# Shaping a minibinder against a cupin domain

A phenylalanine sits on a strand of the target, a cupin type-2 domain-containing protein from Bacteroidota, where it forms a nonpolar patch with nearby valine, leucine and isoleucine side chains. A minibinder of 92 residues is modelled against this site.

Target sequence: MTKFEKGKVFKATEVIDYTDGGVVSKEFIHSNAGSVTVFSFDAGQGLSEHTAPYDALLQVIDGVMELTVEDKVFDIKSGESFVIPSGARHSVKANERFKMVITMIRG

Starting binder: GVDEIREVILTDPDGNILAKGPAEEIDPTKIISLFTGKLTLEDLMNGLYITLVDKDGKIFSDEELDNYEFTIVAKKDANGKEVFELEVTDLN

Folding the sequences together gives this model.
């Protein structure tokens, strides 16, 4: 359970910093019904191919994310979004650094 | 404050313990716990539960947790193994 301060106006890009050679995460919301999490990926970072049991809404808020879903490659730019279907194989690559918000609904 | 935190426990949404480890105070407002080879980035994307244990073995309440910010950093070590660092920062 990760707590984020409620009841304040914030900019998602400002609440998380890049780390050289790393990936950073911070949860905005966490409950039995799902989660909303912000990530930053330094250039060269990524997430190897995997699946998830729930749909995932990915919203890029800084930079460009390379998302591969079922062997199709998408470049997702700041202000753009993608819904990864439950069970779809996907991977993430940061050719340049980026930040994104992930919303996952469980149920 | 952070000086009361001795152990961090990370669980998945089903309650399985994914990792636990000691808290290391790095300044009066921040502790770090390191986890090597026990977590994946998929675990972060699916959400984690964080439990803090004080020096007396007591679990921090939800109200006490409201005083802290939690940030997870994933990096590779010199051998290429994924290392996860939980940073707990006192908001006050």
């Amino acid at each position: 359970m990760t707590k984020f301060e409620k009841g304040k106006v914030f900019k998602a890009t400002e609440v998380i910093d890049y780390t050289d050679g790393g990936v950073v995460s911070k949860e905005f919301i966490h409950s039995n019904a799902g989660s909303v999490t912000v990530f930053s990926f330094d250039a060269g970072q990524g997430l190897s191919e995997h699946t998830a049991p729930y749909d995932a809404l990915l919203q890029v808020i800084d930079g460009v994310m390379e998302l591969t879903v079922e062997d199709k490659v998408f470049d997702i730019k700041s202000g753009e979004s993608f819904v990864i279907p439950s069970g779809a194989r996907h991977s993430v690559k940061a050719n340049e650094r980026f930040k994104m918000v992930i919303t996952m609904i469980r149920g | 404050g952070v000086d009361e935190i001795r152990e961090v426990i990370l669980t998945d949404p089903d309650g399985n313990i994914l990792a636990k480890g000691p808290a290391e105070e790095i300044d009066p407002t921040k502790i770090i716990s390191l986890f090597t080879g026990k977590l994946t980035l998929e675990d972060l994307m699916n959400g984690l539960y964080i439990t803090l244990v004080d020096k007396d073995g007591k679990i921090f309440s939800d109200e006490e947790l409201d005083n802290y910010e939690f940030t997870i950093v994933a990096k590779k070590d010199a051998n290429g193994k994924e290392v996860f660092e939980l940073e707990v920062t006192d908001l006050n």

The binder's first helix covers that phenylalanine, Phe39, while its sixth strand pairs with the target's backbone at Val23 and Ser25. All structures here are computed, and the effect of each substitution is inferred from a predicted interface rather than measured. Every round alters the template, meaning the best binder so far.

## 1. What does Lys75→Gln do?

Predicted affinity holds steady, so the template keeps its lysine. Both side chains rest against the target's Thr19 from the binder's sixth strand. Glutamine adds a hydrogen bond to the backbone of target Asp20, but that bond may merely replace one with water.

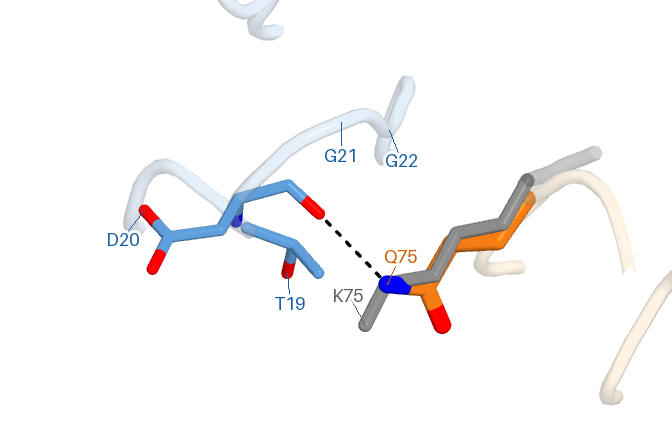
Lys75→Gln, with the old side chain in gray, the new one in orange, and target residues Thr19, Asp20, Gly21 and Gly22 in blue. These views use one predicted model apiece and draw its polar contacts as dashes; the discussion ignores those that don't recur across predictions.

## 2. How does Ile50→Glu affect the design?

Computed binding goes down sharply, and the substitution is dropped. Ile50, in the binder's fifth strand, only grazes the target's Met1 and Thr2, yet the variant cannot be placed reliably. So little contact hardly explains the loss; a charge here may disturb the binder's own packing.

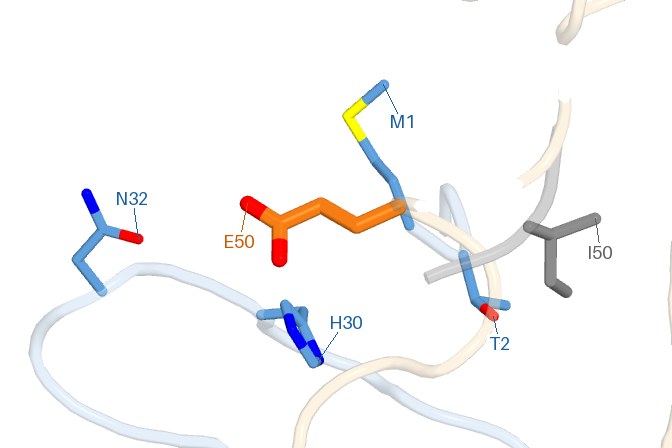
Ile50→Glu, laid onto the template's pose near target Met1, Thr2, His30 and Asn32.

## 3. What follows from Leu48→Lys?

Predicted affinity falls steeply, and leucine stays. From a binder loop, it brushes the target's Met1, Thr2, Glu27 and His30, whereas lysine leaves the binding position uncertain. The loop may need a nonpolar side chain to hold its shape.

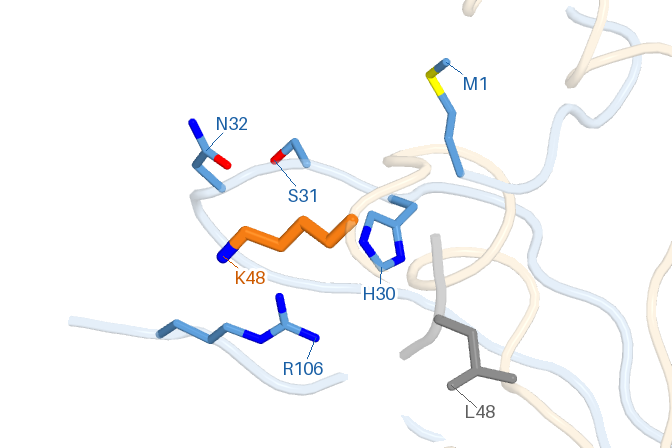
Leu48→Lys, overlaid on the template's pose beside target Met1, His30, Asn32 and Arg106.

## 4. What happens with Leu41→Phe?

Computed binding is about the same, and the template stands. In the binder's first helix, either residue lies against the target's Val23 and Leu47. This nonpolar surface seems to have room for a ring without rewarding the extra bulk.

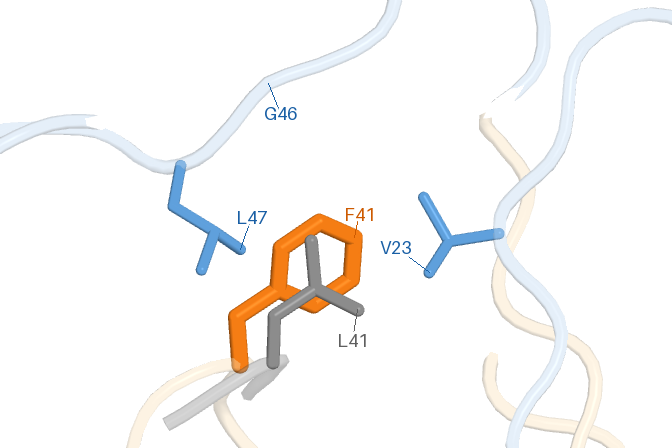
Leu41→Phe beside target Val23, Gly46 and Leu47.

## 5. How do Leu41→Ala, Phe70→Met and Lys76→Gly fare together?

Predicted affinity falls, and none is kept. In the template, Leu41 meets target Val23 and Leu47, Phe70 meets target Thr2, and Lys76 just reaches target Gly21. The variant has no dependable placement. Alanine probably gives up nonpolar contact and glycine may loosen the sixth strand, but the effects cannot be separated.

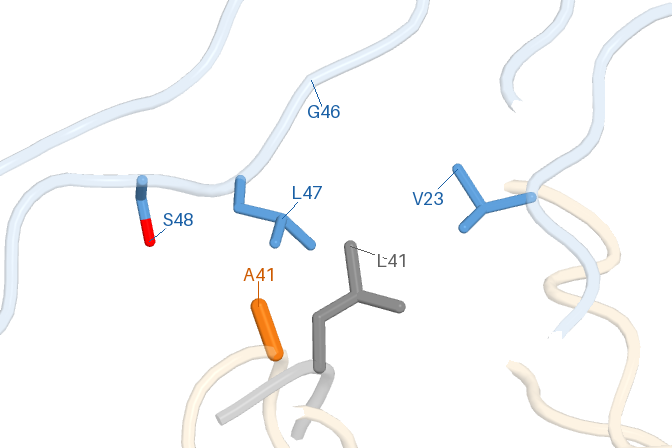
Leu41→Ala with target Val23, Gly46, Leu47 and Ser48.

## 6. What comes of Leu48→Phe?

There is little change in predicted affinity, so the template remains as it is. Of leucine's light contacts, the ring retains only the one with target His30. Set beside the lysine result, this suggests that nonpolar character matters more here than exact shape.

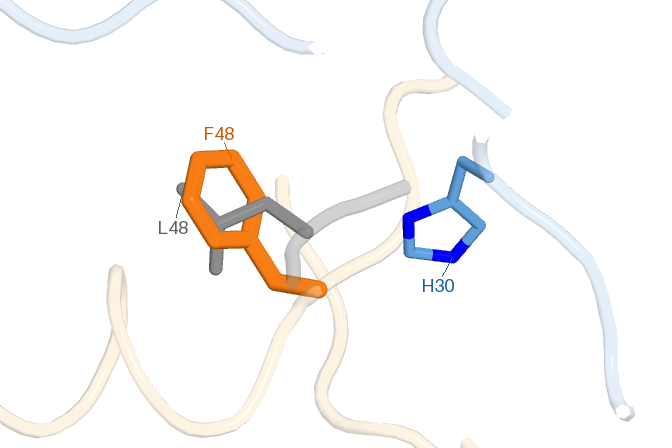
Leu48→Phe next to target His30.

## 7. What is the effect of Met45→Leu?

Computed binding stays level, and methionine is retained. It extends from the binder's first helix to the target's Phe39, Leu47 and Ile102. The shorter leucine no longer reaches Ile102, but covering Phe39 and Leu47 with another nonpolar side chain appears sufficient.

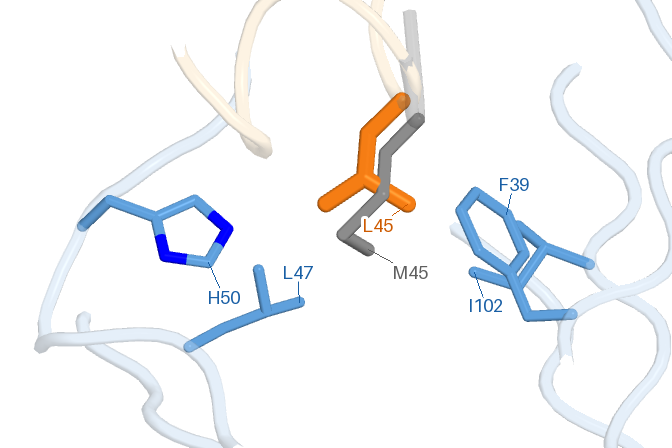
Met45→Leu among target Phe39, Leu47, His50 and Ile102.

## 8. Where do Leu41→Ile, Gly47→Tyr and Tyr49→Thr lead?

Predicted affinity falls a long way, and the set is discarded. Beforehand, the binder's Leu41 covers target Val23 and Leu47, its Gly47 skims target Glu27, His30 and Arg106, and its Tyr49 leans on target His30 while hydrogen bonding to Asn32. Afterward, no trustworthy arrangement emerges. Crowding the glycine's loop or removing the ring at position 49 could be responsible, though neither is tested alone.

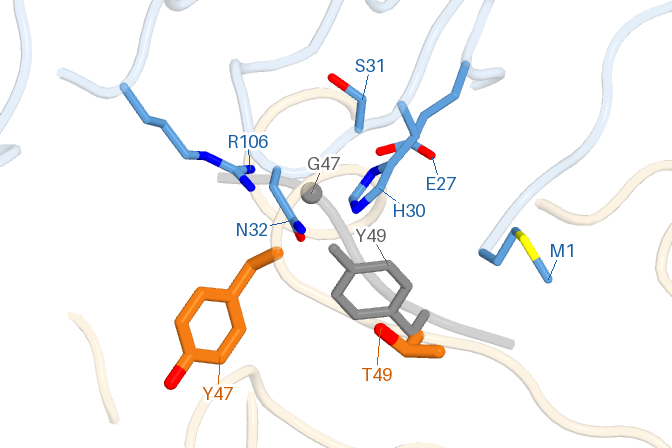
Tyr49→Thr and Gly47→Tyr, laid onto the template's pose near target Glu27, His30, Asn32 and Arg106.

## 9. How does the binder respond to Leu65→Trp?

Its computed binding hardly moves, and tryptophan is not adopted. Leucine, in the second helix, lightly touches the target's Met1 and Lys3, while the larger ring settles against Met1 and Thr2. Chain ends are often mobile, which may make closer packing there worth little.

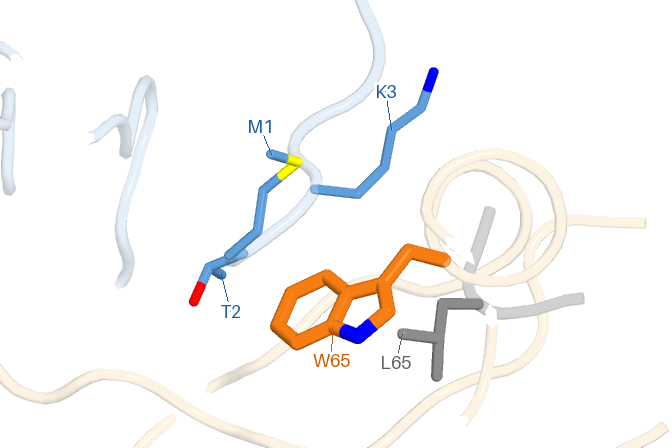
Leu65→Trp beside target Met1, Thr2 and Lys3.

## 10. What do Leu44→Asn, Ile50→Leu and Leu65→Ala do as a group?

Computed binding goes far down, and the template is unchanged. The binder's Leu44 originally sits on target Phe39, with Ile50 and Leu65 at the fringe of the target's N-terminus; the variant's position is unresolved. A polar amide facing the aromatic ring is a plausible cause, but the other substitutions may contribute.

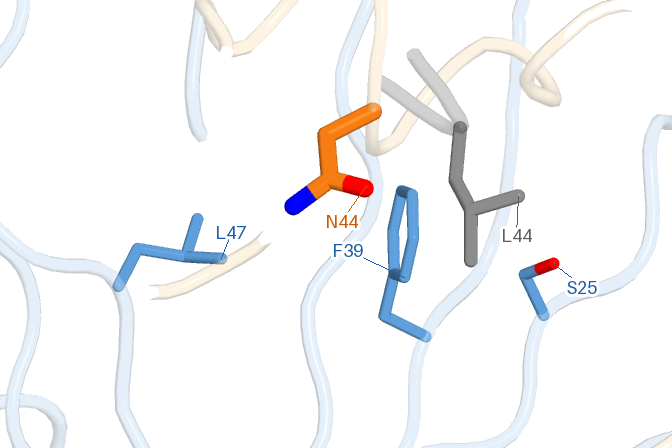
Leu44→Asn with target Ser25, Phe39 and Leu47.

## 11. What about Leu48→Glu?

A large fall in predicted affinity leaves leucine in place. Its glancing contacts with target Met1, Thr2, Glu27 and His30 give way to a complex that cannot be modelled with confidence. Both charges are now costly where phenylalanine is tolerated, which points to a need for nonpolar packing.

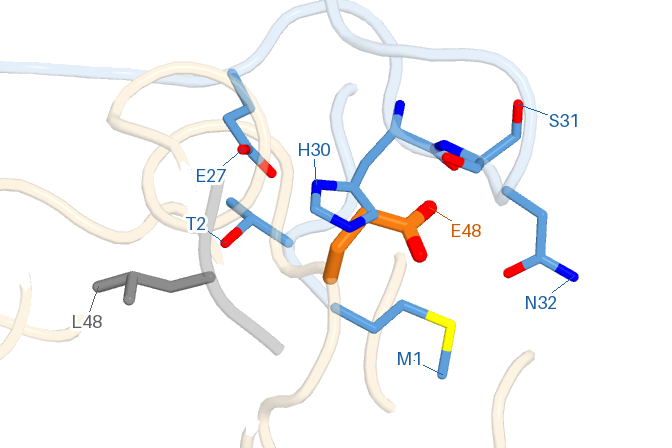
Leu48→Glu, superimposed on the template's pose near target Met1, Thr2, Glu27 and His30.

## 12. What results from Val73→Tyr?

Predicted affinity rises, and this variant becomes the template. Like valine, tyrosine lies on the target's Thr19 and Val24 from the sixth strand. Elsewhere, hydrogen bonds appear from the binder's Leu48 backbone to target His30 and from its Lys75 to target Thr19. The broader side chain may cover the surface more fully and adjust how the binder sits.

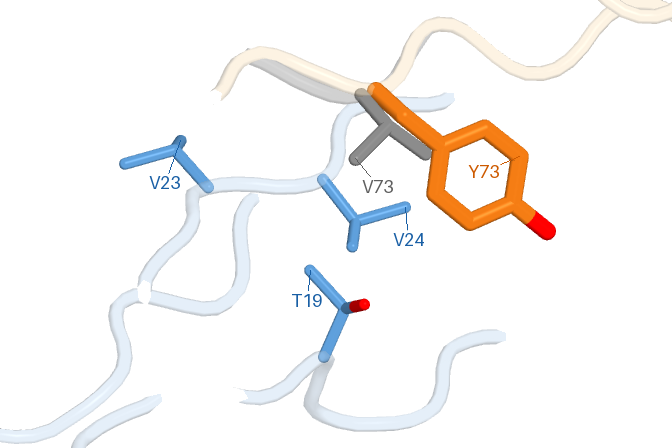
Val73→Tyr beside target Thr19, Val23 and Val24.

## 13. How do Leu41→Ile, Gly47→Asp and Ile72→Val play out?

Computed binding is essentially unchanged, so none carries forward. The binder's Ile41 reaches target Leu47 as well as Val23, its Asp47 forms a salt bridge with target Arg106, and its Val72 preserves the backbone bond to target Ser25. Binder Glu42 and Phe70 also gain contacts, while binder Pro13 loses its hold on that arginine. Added contacts need not bring a net gain.

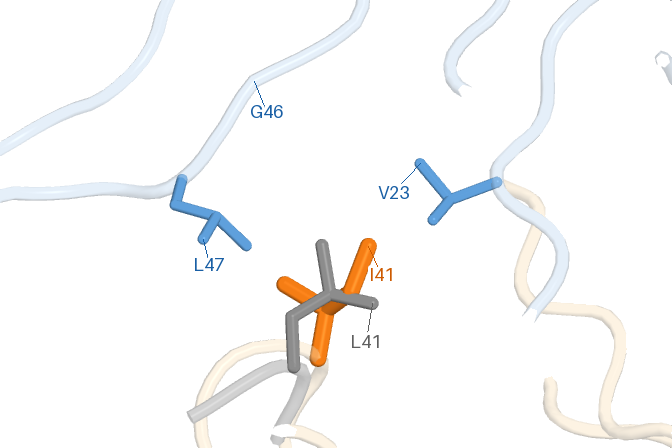
Leu41→Ile with target Val23, Gly46 and Leu47.

## 14. What does Tyr73→Pro do?

Predicted affinity falls heavily, and tyrosine stays. The ring that covers target Thr19 and Val24 is gone, and the binder finds no convincing position. Proline lacks a backbone NH and fits strands poorly, so it probably distorts the stretch that pairs with the target.

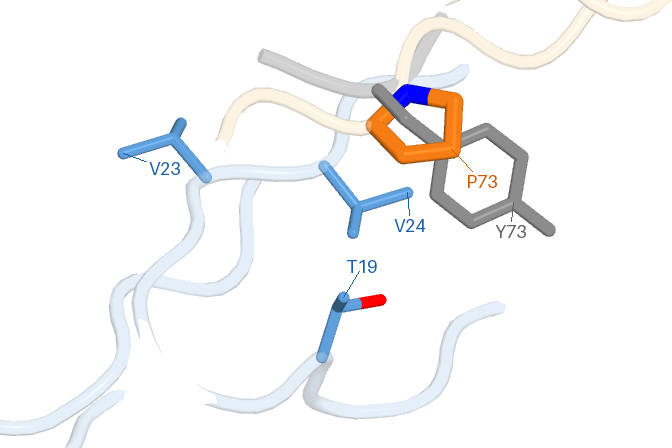
Tyr73→Pro near target Thr19, Val23 and Val24.

## 15. How does Ser61→Thr fare?

Computed binding remains much as it is, and the template keeps serine. Neither residue makes lasting contact with the target from this binder loop, consistent with little effect from exchanging one small hydroxyl side chain for another.

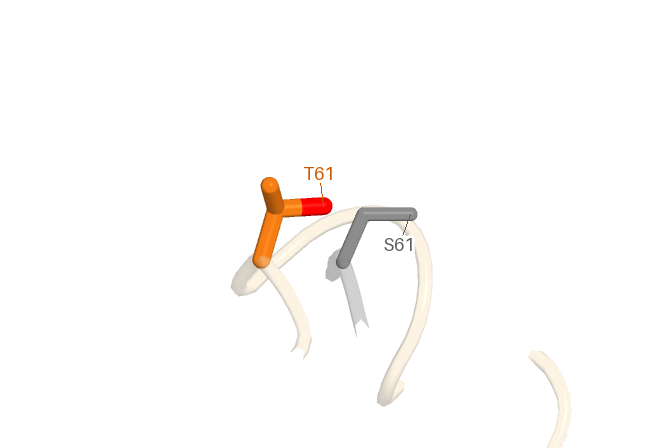
Ser61→Thr, with no target residue close enough to be drawn.

## 16. What follows from Leu44→Val, Asp62→Gly and Ala74→Val?

Computed binding goes down, and the group is set aside. Binder position 44 leaves target Phe39 and only brushes Ser25, while position 62 loses a faint touch on target Met1. The binder's Val74 keeps its backbone bond to target Val23 and adds packing there.

Elsewhere, binder Leu41 gains target Phe41, but binder Pro13, Met45 and Leu48 lose their links to target Arg106, Ile102 and His30, respectively. Shortening residue 44 may unsettle the helix, although this round does not isolate it.

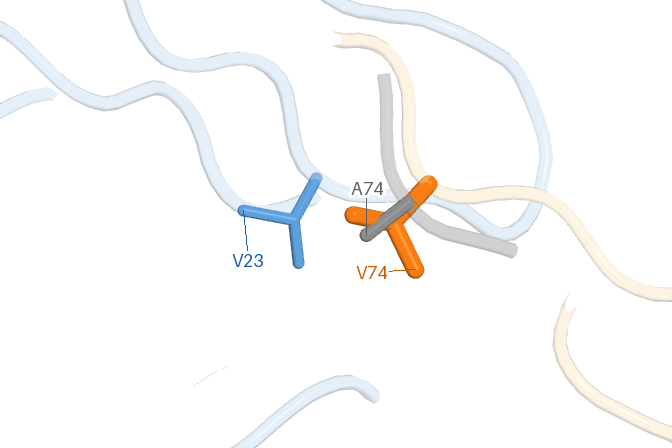
Ala74→Val next to target Val23.

## 17. What comes of Ser61→Thr, Ile72→Tyr and Glu82→Trp?

Computed binding goes up, and all three enter the template. The binder's Thr61 stays clear of the target, its Tyr72 maintains the backbone bond to target Ser25, and its Trp82, in the seventh strand, newly grazes target Gln45.

Binder Leu44 and Phe70 gain packing on target Ser25 and Thr2, respectively, and binder Thr71 hydrogen bonds to target Lys26, though Tyr73 slips off target Thr19. Since Ser61→Thr alone is neutral, the aromatic substitutions are likelier contributors, but neither can be singled out.

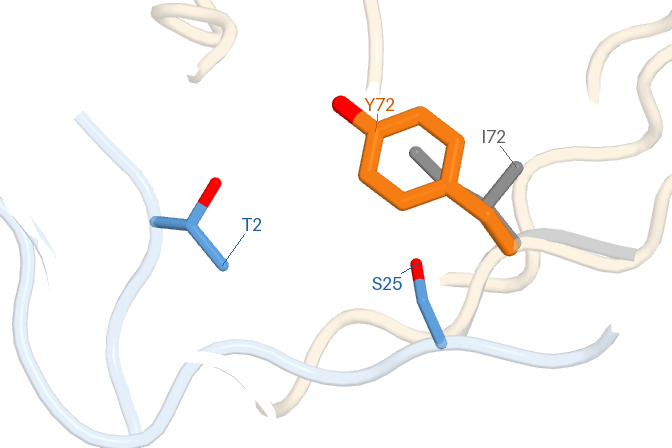
Ile72→Tyr with target Thr2 and Ser25.

## 18. What happens with Leu65→Lys?

Predicted affinity rises greatly, making this the new template. Leucine here rests on the target's Met1 and Lys3, whereas lysine has no persistent target contact. The binder's Asp66 trades packing on target Lys3 for a salt bridge with Lys6, its Glu69 meets target Lys3, and its Leu48 backbone bonds to target Glu27. Binder Tyr49 loses its bond to target Asn32, and Phe70 leaves target Thr2.

Lysine may prefer solvent and let the target's positively charged N-terminal stretch settle against the binder's acidic residues, whereas leucine and tryptophan engage its tip.

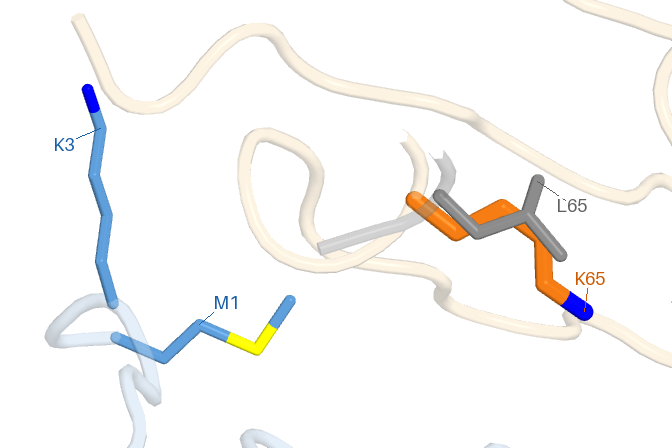
Leu65→Lys near target Met1 and Lys3.

## What does this target want from a binder?

The best design carries Ser61→Thr, Leu65→Lys, Ile72→Tyr, Val73→Tyr and Glu82→Trp. Its interface is modelled confidently, and its predicted affinity is far above that of the starting binder.

Final binder: GVDEIREVILTDPDGNILAKGPAEEIDPTKIISLFTGKLTLEDLMNGLYITLVDKDGKIFTDEEKDNYEFTYYAKKDANGKWVFELEVTDLN

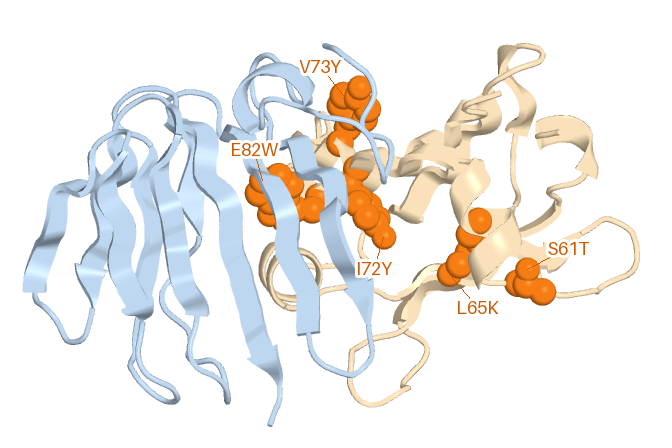
The whole final complex, with the target in pale blue, the binder in pale orange, and side chains that differ from the start as orange spheres.

The predictions favor a nonpolar helix face, at binder positions 41, 44 and 45, over the target's Val23, Phe39, Leu47 and Ile102. Position 41 accepts leucine, phenylalanine or, in combination, isoleucine, and 45 accepts methionine or leucine. Leucine is the safest choice at 44, although its replacements appear only alongside other substitutions.

They also favor an intact strand, with binder positions 72 and 74 bonded to the backbone of target Ser25 and Val23, and tyrosine at 73 over target Thr19 and Val24. Acidic residues at binder positions 66 and 69 complement the target's Lys6 and Lys26, while lysine is preferred to leucine at 65. Near target His30, the binder does well with leucine or phenylalanine at 48 and retains tyrosine at 49.

The predictions argue against either charge at binder position 48, glutamate at 50 and proline at 73. More tentatively, they discourage small or polar side chains on the helix face that covers the target's Phe39.